Interviewer: What surface of the target does the binder cover?

Designer: A stretch of strands and neighbouring loops on a DUF5655 domain-containing protein from Bacteroidota. Nothing here is measured in a lab: the structures are computed, and each effect is judged from the modelled interface.

Interviewer: The target sequence is: MDYIAENPRIAHFFAGKSDITKSLFNHFIAEYYKIGHLHLVPTKTMIALATTGDDGPRIAWVSQLGKNFVHVVFPFRQLYPDNLCFTKMGQVPGSNQYNHHFRMYNPEDVNAEVKKFMKLAYKELG

The starting minibinder, 63 residues long, is: RSFFQAVYEQADPATRERLAEIVREIGEDELDQMMQMSFHVDSDPAEIDAVMQRFVAEARARQ

Structure prediction before any mutation:
């Protein structure tokens, strides 16, 4: 499925991006849709993944579309330090938001551990 | 107080001017969210500056 073509309001984020990066994005979204429906909501700089509508809870953020990667942030309400999949984790100052950073270089990076956290975000933040 | 305000308060004058330019282009709330998604409380100033320059360039390219 081409979620970029299905969502014209996010298309501009992909101007000049490689087919590799577009494919990684589409794979990540396809895997998330197996968990539940999402709304892909553009901001000026990022793509928010929301449940229950455009104004609904944000369960993840596509914060960077790189040369050959997609960077995703899960804004959990607590730290989950026992993991192999997050490259960075940390508290947003003055808040109960703990950003967990996932950088996807290959489709197989969305493995069982990552899918567990994708489901957790959907359930706990959604 | 926001992540943006914390960074702004500690920045030198040149960095403050750059941050003010970014705020005029994308709004303070958007900049604060973007910084939250890019940094941790312990990110060093050089990393913050490099990321901010990239975000300004990307935001302008999309306008």
């Amino acid at each position: 499925m081409d979620y970029i073509a299905e969502n014209p309001r996010i298309a501009h984020f992909f101007a000049g991006k490689s087919d590799i990066t577009k494919s990684l994005f589409n794979h990540f979204i396809a895997e998330y849709y197996k968990i539940g429906h999402l709304h892909l909501v553009p901001t000026k700089t990022m793509i928010a993944l929301a449940t229950t509508g455009d104004d609904g809870p944000r369960i993840a953020w596509v914060s960077q579309l790189g040369k050959n990667f997609v960077h995703v942030v899960f804004p959990f309400r607590q730290l989950y330090p026992d993991n192999l999949c997050f490259t960075k984790m940390g508290q947003v100052p003055g808040s109960n938001q703990y950003n967990h950073h996932f950088r996807m270089y290959n489709p197989e990076d969305v493995n069982a551990e990552v899918k567990k956290f994708m489901k957790l975000a959907y359930k706990e933040l959604g | 107080r926001s992540f943006f305000q914390a960074v702004y308060e500690q920045a030198d004058p040149a960095t403050r001017e750059r941050l003010a330019e970014i705020v005029r282009e994308i709004g303070e709330d958007e900049l604060d969210q973007m910084m939250q998604m890019s940094f941790h409380v312990d990110s060093d100033p050089a990393e913050i500056d490099a990321v901010m320059q990239r975000f300004v360039a990307e935001a302008r390219a999309r306008q």

Each step swaps residues in the parent, the best binder so far. How does E47A change predicted binding?

Designer: It erodes it, so the starting design remains the parent. The swap removes a negative charge from helix 4, but neither version docks reliably, which leaves the result uncertain and unexplained.

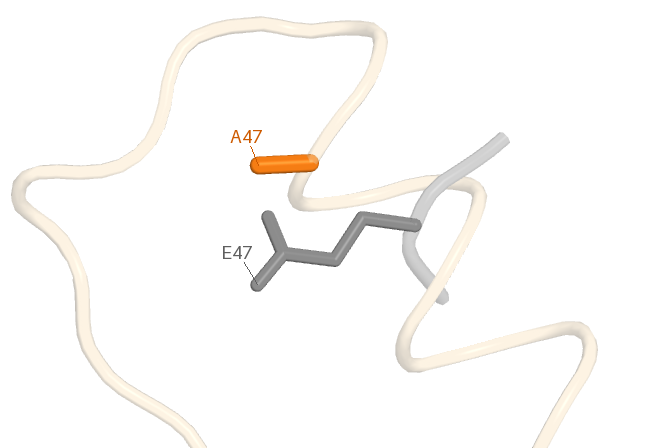
E47A, with the old binder laid onto the new pose and no target residue close enough to draw; close-ups show old side chains gray, new ones orange and target residues blue. Here and below, any dashes link polar atoms that lie close in one sampled model; the text follows the consensus of the predictions, so the two can differ.

Interviewer: Is E30L predicted to reduce affinity?

Designer: Yes, and it is dropped. Leucine cannot make the hydrogen bonds open to this helix 3 glutamate, but with both placements uncertain, I can't point to a lost contact.

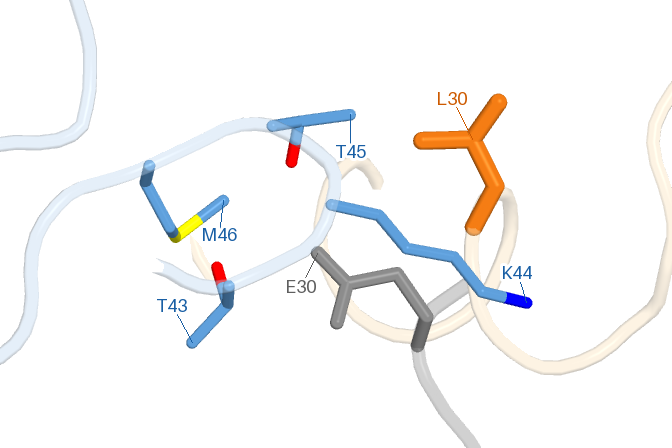
E30L with target T43, K44, T45 and M46.

Interviewer: Are I26V and E58M worth making together?

Designer: Probably. A gain in binding is predicted, giving a new parent that docks convincingly. V26 in helix 2 has a backbone hydrogen bond to target K44, and M58 in helix 4 rests against target T45. Methionine may suit that threonine's methyl group better than glutamate does, though neither swap can take the credit alone.

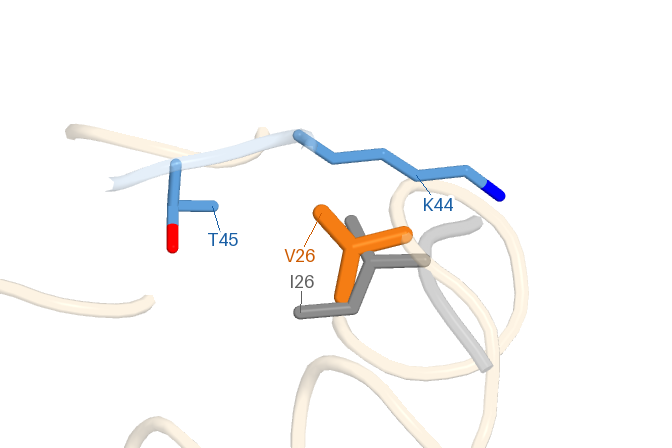
I26V with target K44 and T45.

Interviewer: Could M37Y boost affinity?

Designer: No, it likely reduces it sharply, so M37 stays. That helix 3 methionine nestles against target M46, W61 and V73, a hydrophobic patch. With tyrosine, the binder has no dependable placement. The rigid ring and its hydroxyl may fit the patch poorly.

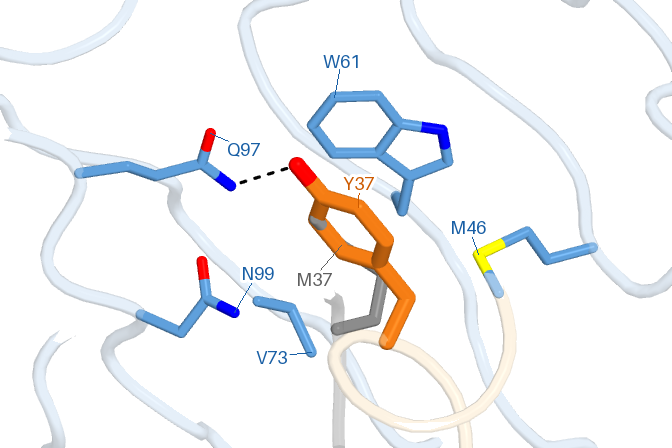
M37Y with target M46, W61 and V73.

Interviewer: What do M37Y, H40E and M58H together do to binding?

Designer: They are predicted to erode it badly, and the parent stands. Besides the contacts of M37 and M58, the parent has H40, in a loop, lying against target K88, G90 and Q91 and hydrogen bonding to N99 and H101. The variant no longer docks clearly. M37Y does that by itself, so the other swaps can't be judged.

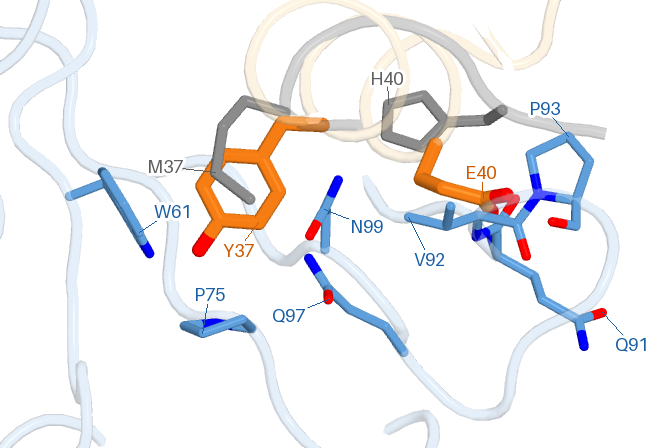
H40E and M37Y laid onto the parent's pose, with target W61, Q91, P93 and N99.

Interviewer: Does S38A with R62K lower predicted affinity?

Designer: Yes, greatly, so both are discarded. S38 in helix 3 only grazes target K88 and N99, while R62 in helix 4 leans on target K44 and hydrogen bonds to its backbone. The variant's placement becomes uncertain. These mild swaps don't readily explain so large a fall, and I can't separate them.

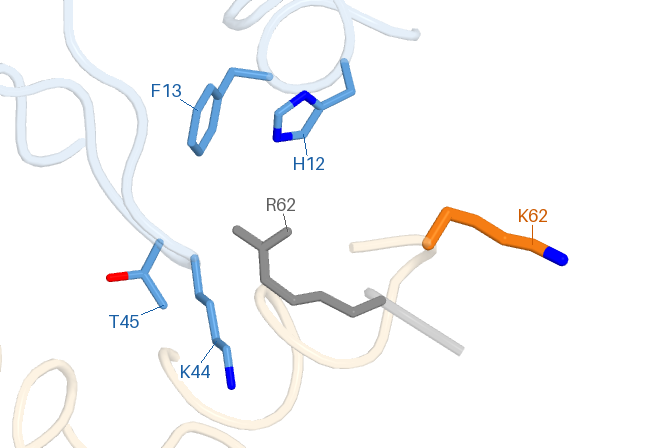
R62K with target H12, F13, K44 and T45.

Interviewer: How about R62A alone? Worth it?

Designer: Probably, yes. Binding is predicted to rise, and this becomes the parent. Alanine gives up the hydrogen bond and just brushes target K44 and T45, so that bond is evidently dispensable. Removing a long, positive side chain beside a lysine may relieve crowding or repulsion.

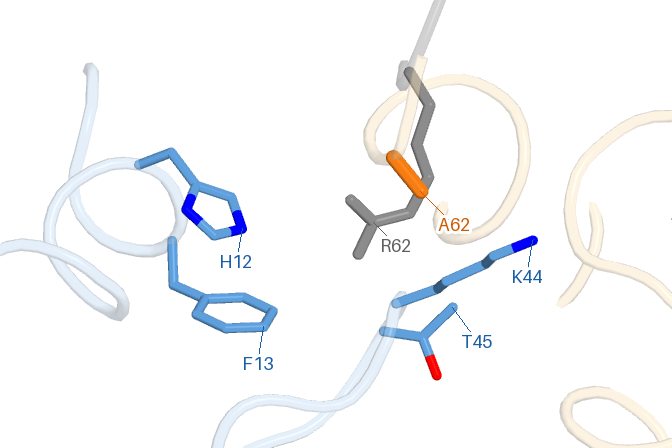
R62A with target H12, F13, K44 and T45.

Interviewer: Could R1M strengthen binding?

Designer: No, it likely stays level, and R1 remains. Neither residue makes lasting contact with the target from this end of the chain.

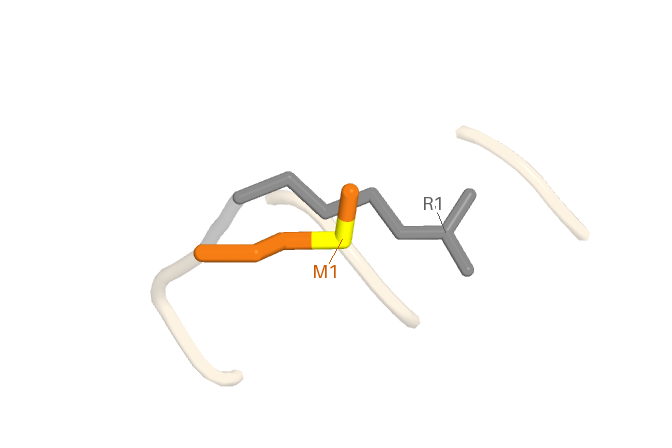
R1M, with no target residue close enough to draw.

Interviewer: How does M37L affect binding?

Designer: It boosts it in the prediction and is carried forward. Leucine sits against the same target M46, W61 and V73, although binder V26 loses its backbone hydrogen bond to K44. I infer that a branched, less flexible hydrocarbon fits the patch more snugly than methionine, without tyrosine's bulk.

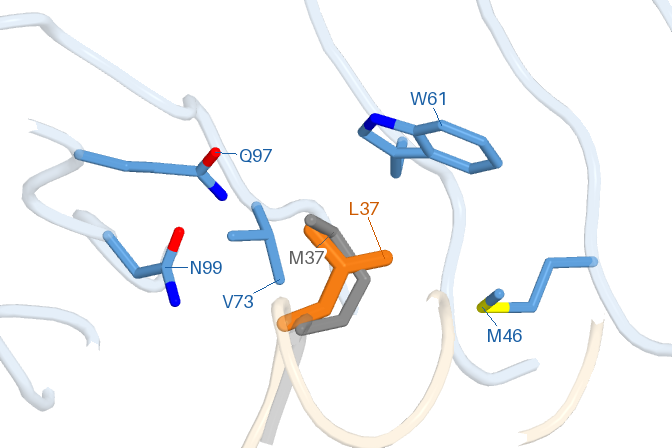
M37L with target M46, W61 and V73.

Interviewer: Is L37E expected to reduce affinity?

Designer: Yes, by a lot, so leucine stays. Its contacts with target M46, W61 and V73 give way to an unsettled placement. Burying a charge against those nonpolar side chains would probably cost hydration with little in return.

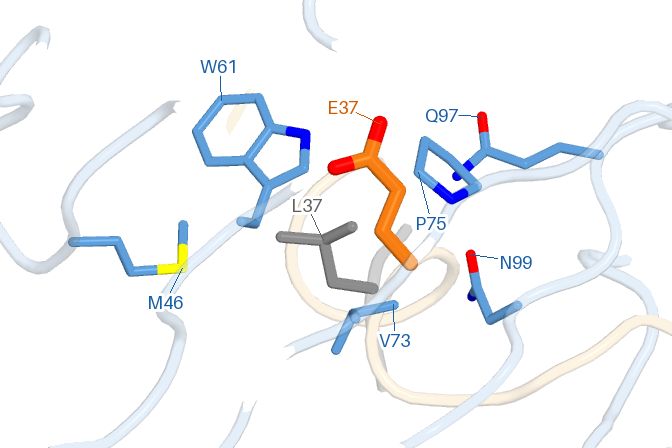
L37E laid onto the parent's pose, with target M46, W61 and V73.

Interviewer: Would E25Q, M34I and L37K be worthwhile together?

Designer: Probably not; binding is predicted to fall steeply, and none is kept. In the parent, E25 in helix 2 skims target K44, M34 in helix 3 presses on T45, and L37 covers the hydrophobic patch. The variant finds no reliable fit. Another charge at 37 is a plausible cause, but this step doesn't isolate it.

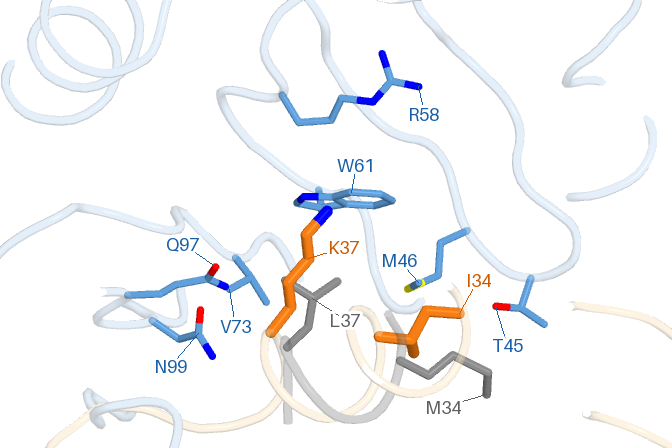
L37K and M34I laid onto the parent's pose, with target T45, M46, W61 and V73.

Interviewer: Could F3L, Q5E and V41T boost affinity?

Designer: Yes, they likely do, and all enter the parent. In helix 1, L3 meets target P93 as phenylalanine did, and position 5 still has no stable contact. In the loop, T41 keeps valine's backbone-to-backbone hydrogen bond with target Q91 and its fit against Q91 and P93. Threonine has a similar shape with an added polar group, but the unchanged contacts don't explain the gain or single out a swap.

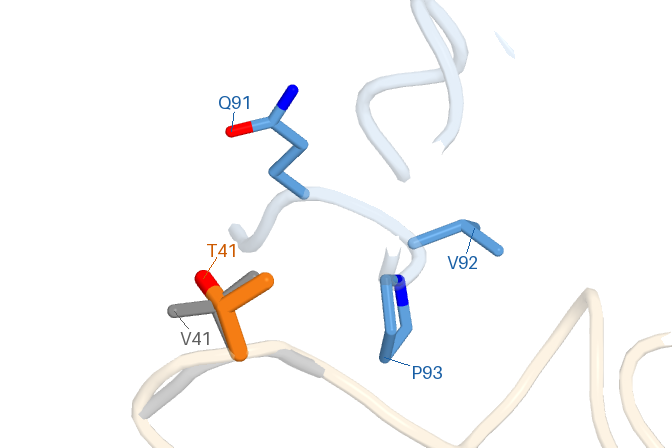
V41T with target Q91, V92 and P93.

Interviewer: What does A14G do to binding?

Designer: It leaves predicted binding about as is, so the parent stays. Glycine tends to loosen helices, but this helix 2 position doesn't engage the target either way.

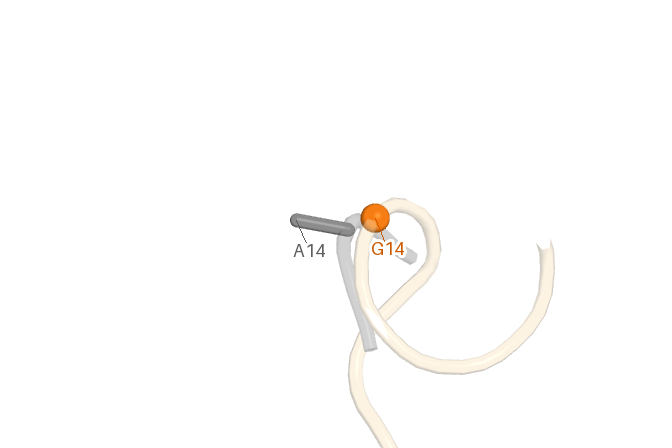
A14G, with no target residue close enough to draw.

Interviewer: Does D29E lower predicted affinity?

Designer: No, it is essentially unchanged, and D29 remains. The swap lengthens a helix 3 side chain and keeps its charge, with neither version holding onto the target.

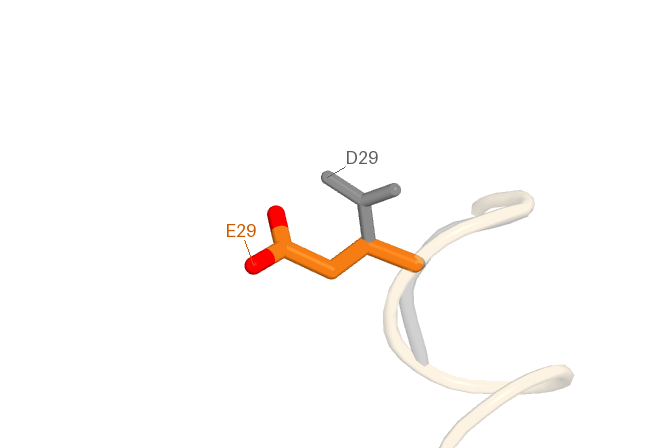
D29E, with no target residue close enough to draw.

Interviewer: Is A20D worth making?

Designer: Not for binding; no real change is expected, so it is left out. The added charge sits on helix 2, where neither residue has a steady target partner.

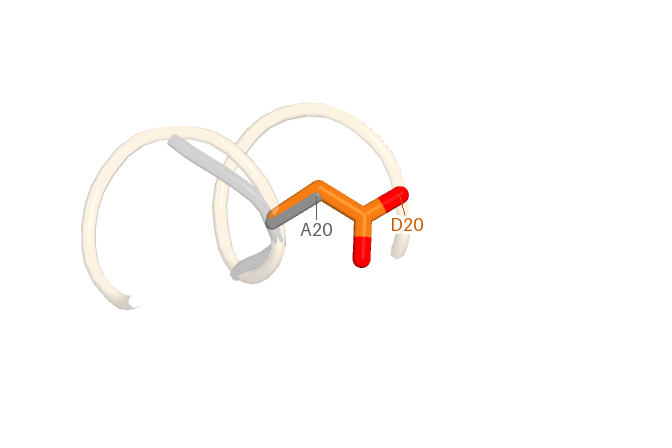
A20D, with no target residue close enough to draw.

Interviewer: Could F4Y improve binding?

Designer: No, it likely stays about level, and F4 is retained. This helix 1 ring has no persistent target contact, with or without the hydroxyl.

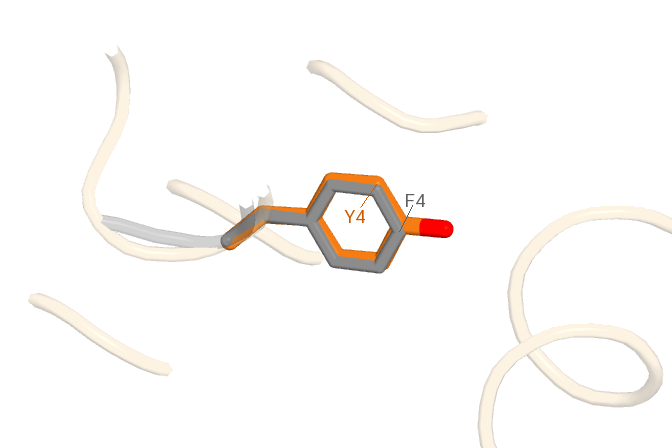
F4Y, with no target residue close enough to draw.

Interviewer: And how does H40F change binding?

Designer: The prediction is that it erodes it, so H40 stays. Phenylalanine still lies against target K88, G90, N99 and H101, and trades Q91 for M89, but cannot make histidine's hydrogen bonds to N99 and H101. Their loss probably matters, though neighbours shift too. Binder Q33 leaves target M46, and binder Q36 loses its backbone hydrogen bond to Q97. T41 stops resting against Q91 while gaining a hydrogen bond to its backbone.

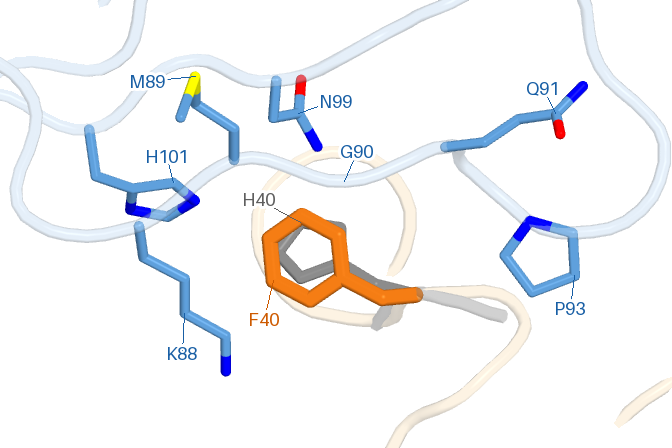
H40F with target K88, M89, G90, Q91, N99 and H101.

Interviewer: Which design comes out best overall?

Designer: The one carrying F3L, Q5E, I26V, M37L, V41T, E58M and R62A. It has a confidently modelled interface and is predicted to bind far better than the start.

Its sequence is: RSLFEAVYEQADPATRERLAEIVREVGEDELDQMMQLSFHTDSDPAEIDAVMQRFVAMARAAQ

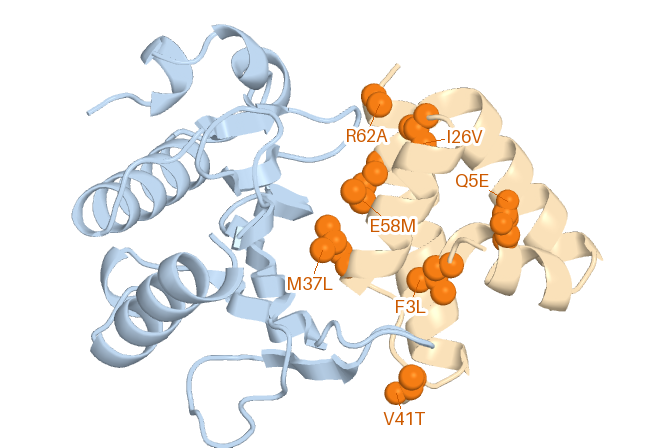
The final complex, with the target pale blue, the binder pale orange and side chains that differ from the start as orange spheres.

Interviewer: So what does this target want from a binder?

Designer: The predictions favor an aliphatic side chain at binder position 37, leucine above methionine, against target M46, W61 and V73, with binder Q33 alongside. At 40 they favor histidine, a ring that can also hydrogen bond to target N99 and H101. Nearby, binder Q36 and L37 use their backbones to bond to N99, T41 pairs with the Q91 backbone, and L3 and T41 meet P93.

Around target T45, the model places nonpolar V26, M34 and M58, with a small alanine preferred to arginine at 62. Binder E30 hydrogen bonds to the target's T43 to T45 loop, E47 forms a salt bridge with K88, and R54 rests on Q64. Those glutamates look worth keeping, though their swaps come from designs with uncertain docking.

The predictions argue against tyrosine or a charge at 37, and against a purely hydrophobic ring at 40. The swaps at 1, 4, 14, 20 and 29, away from the interface, offer no expected gain.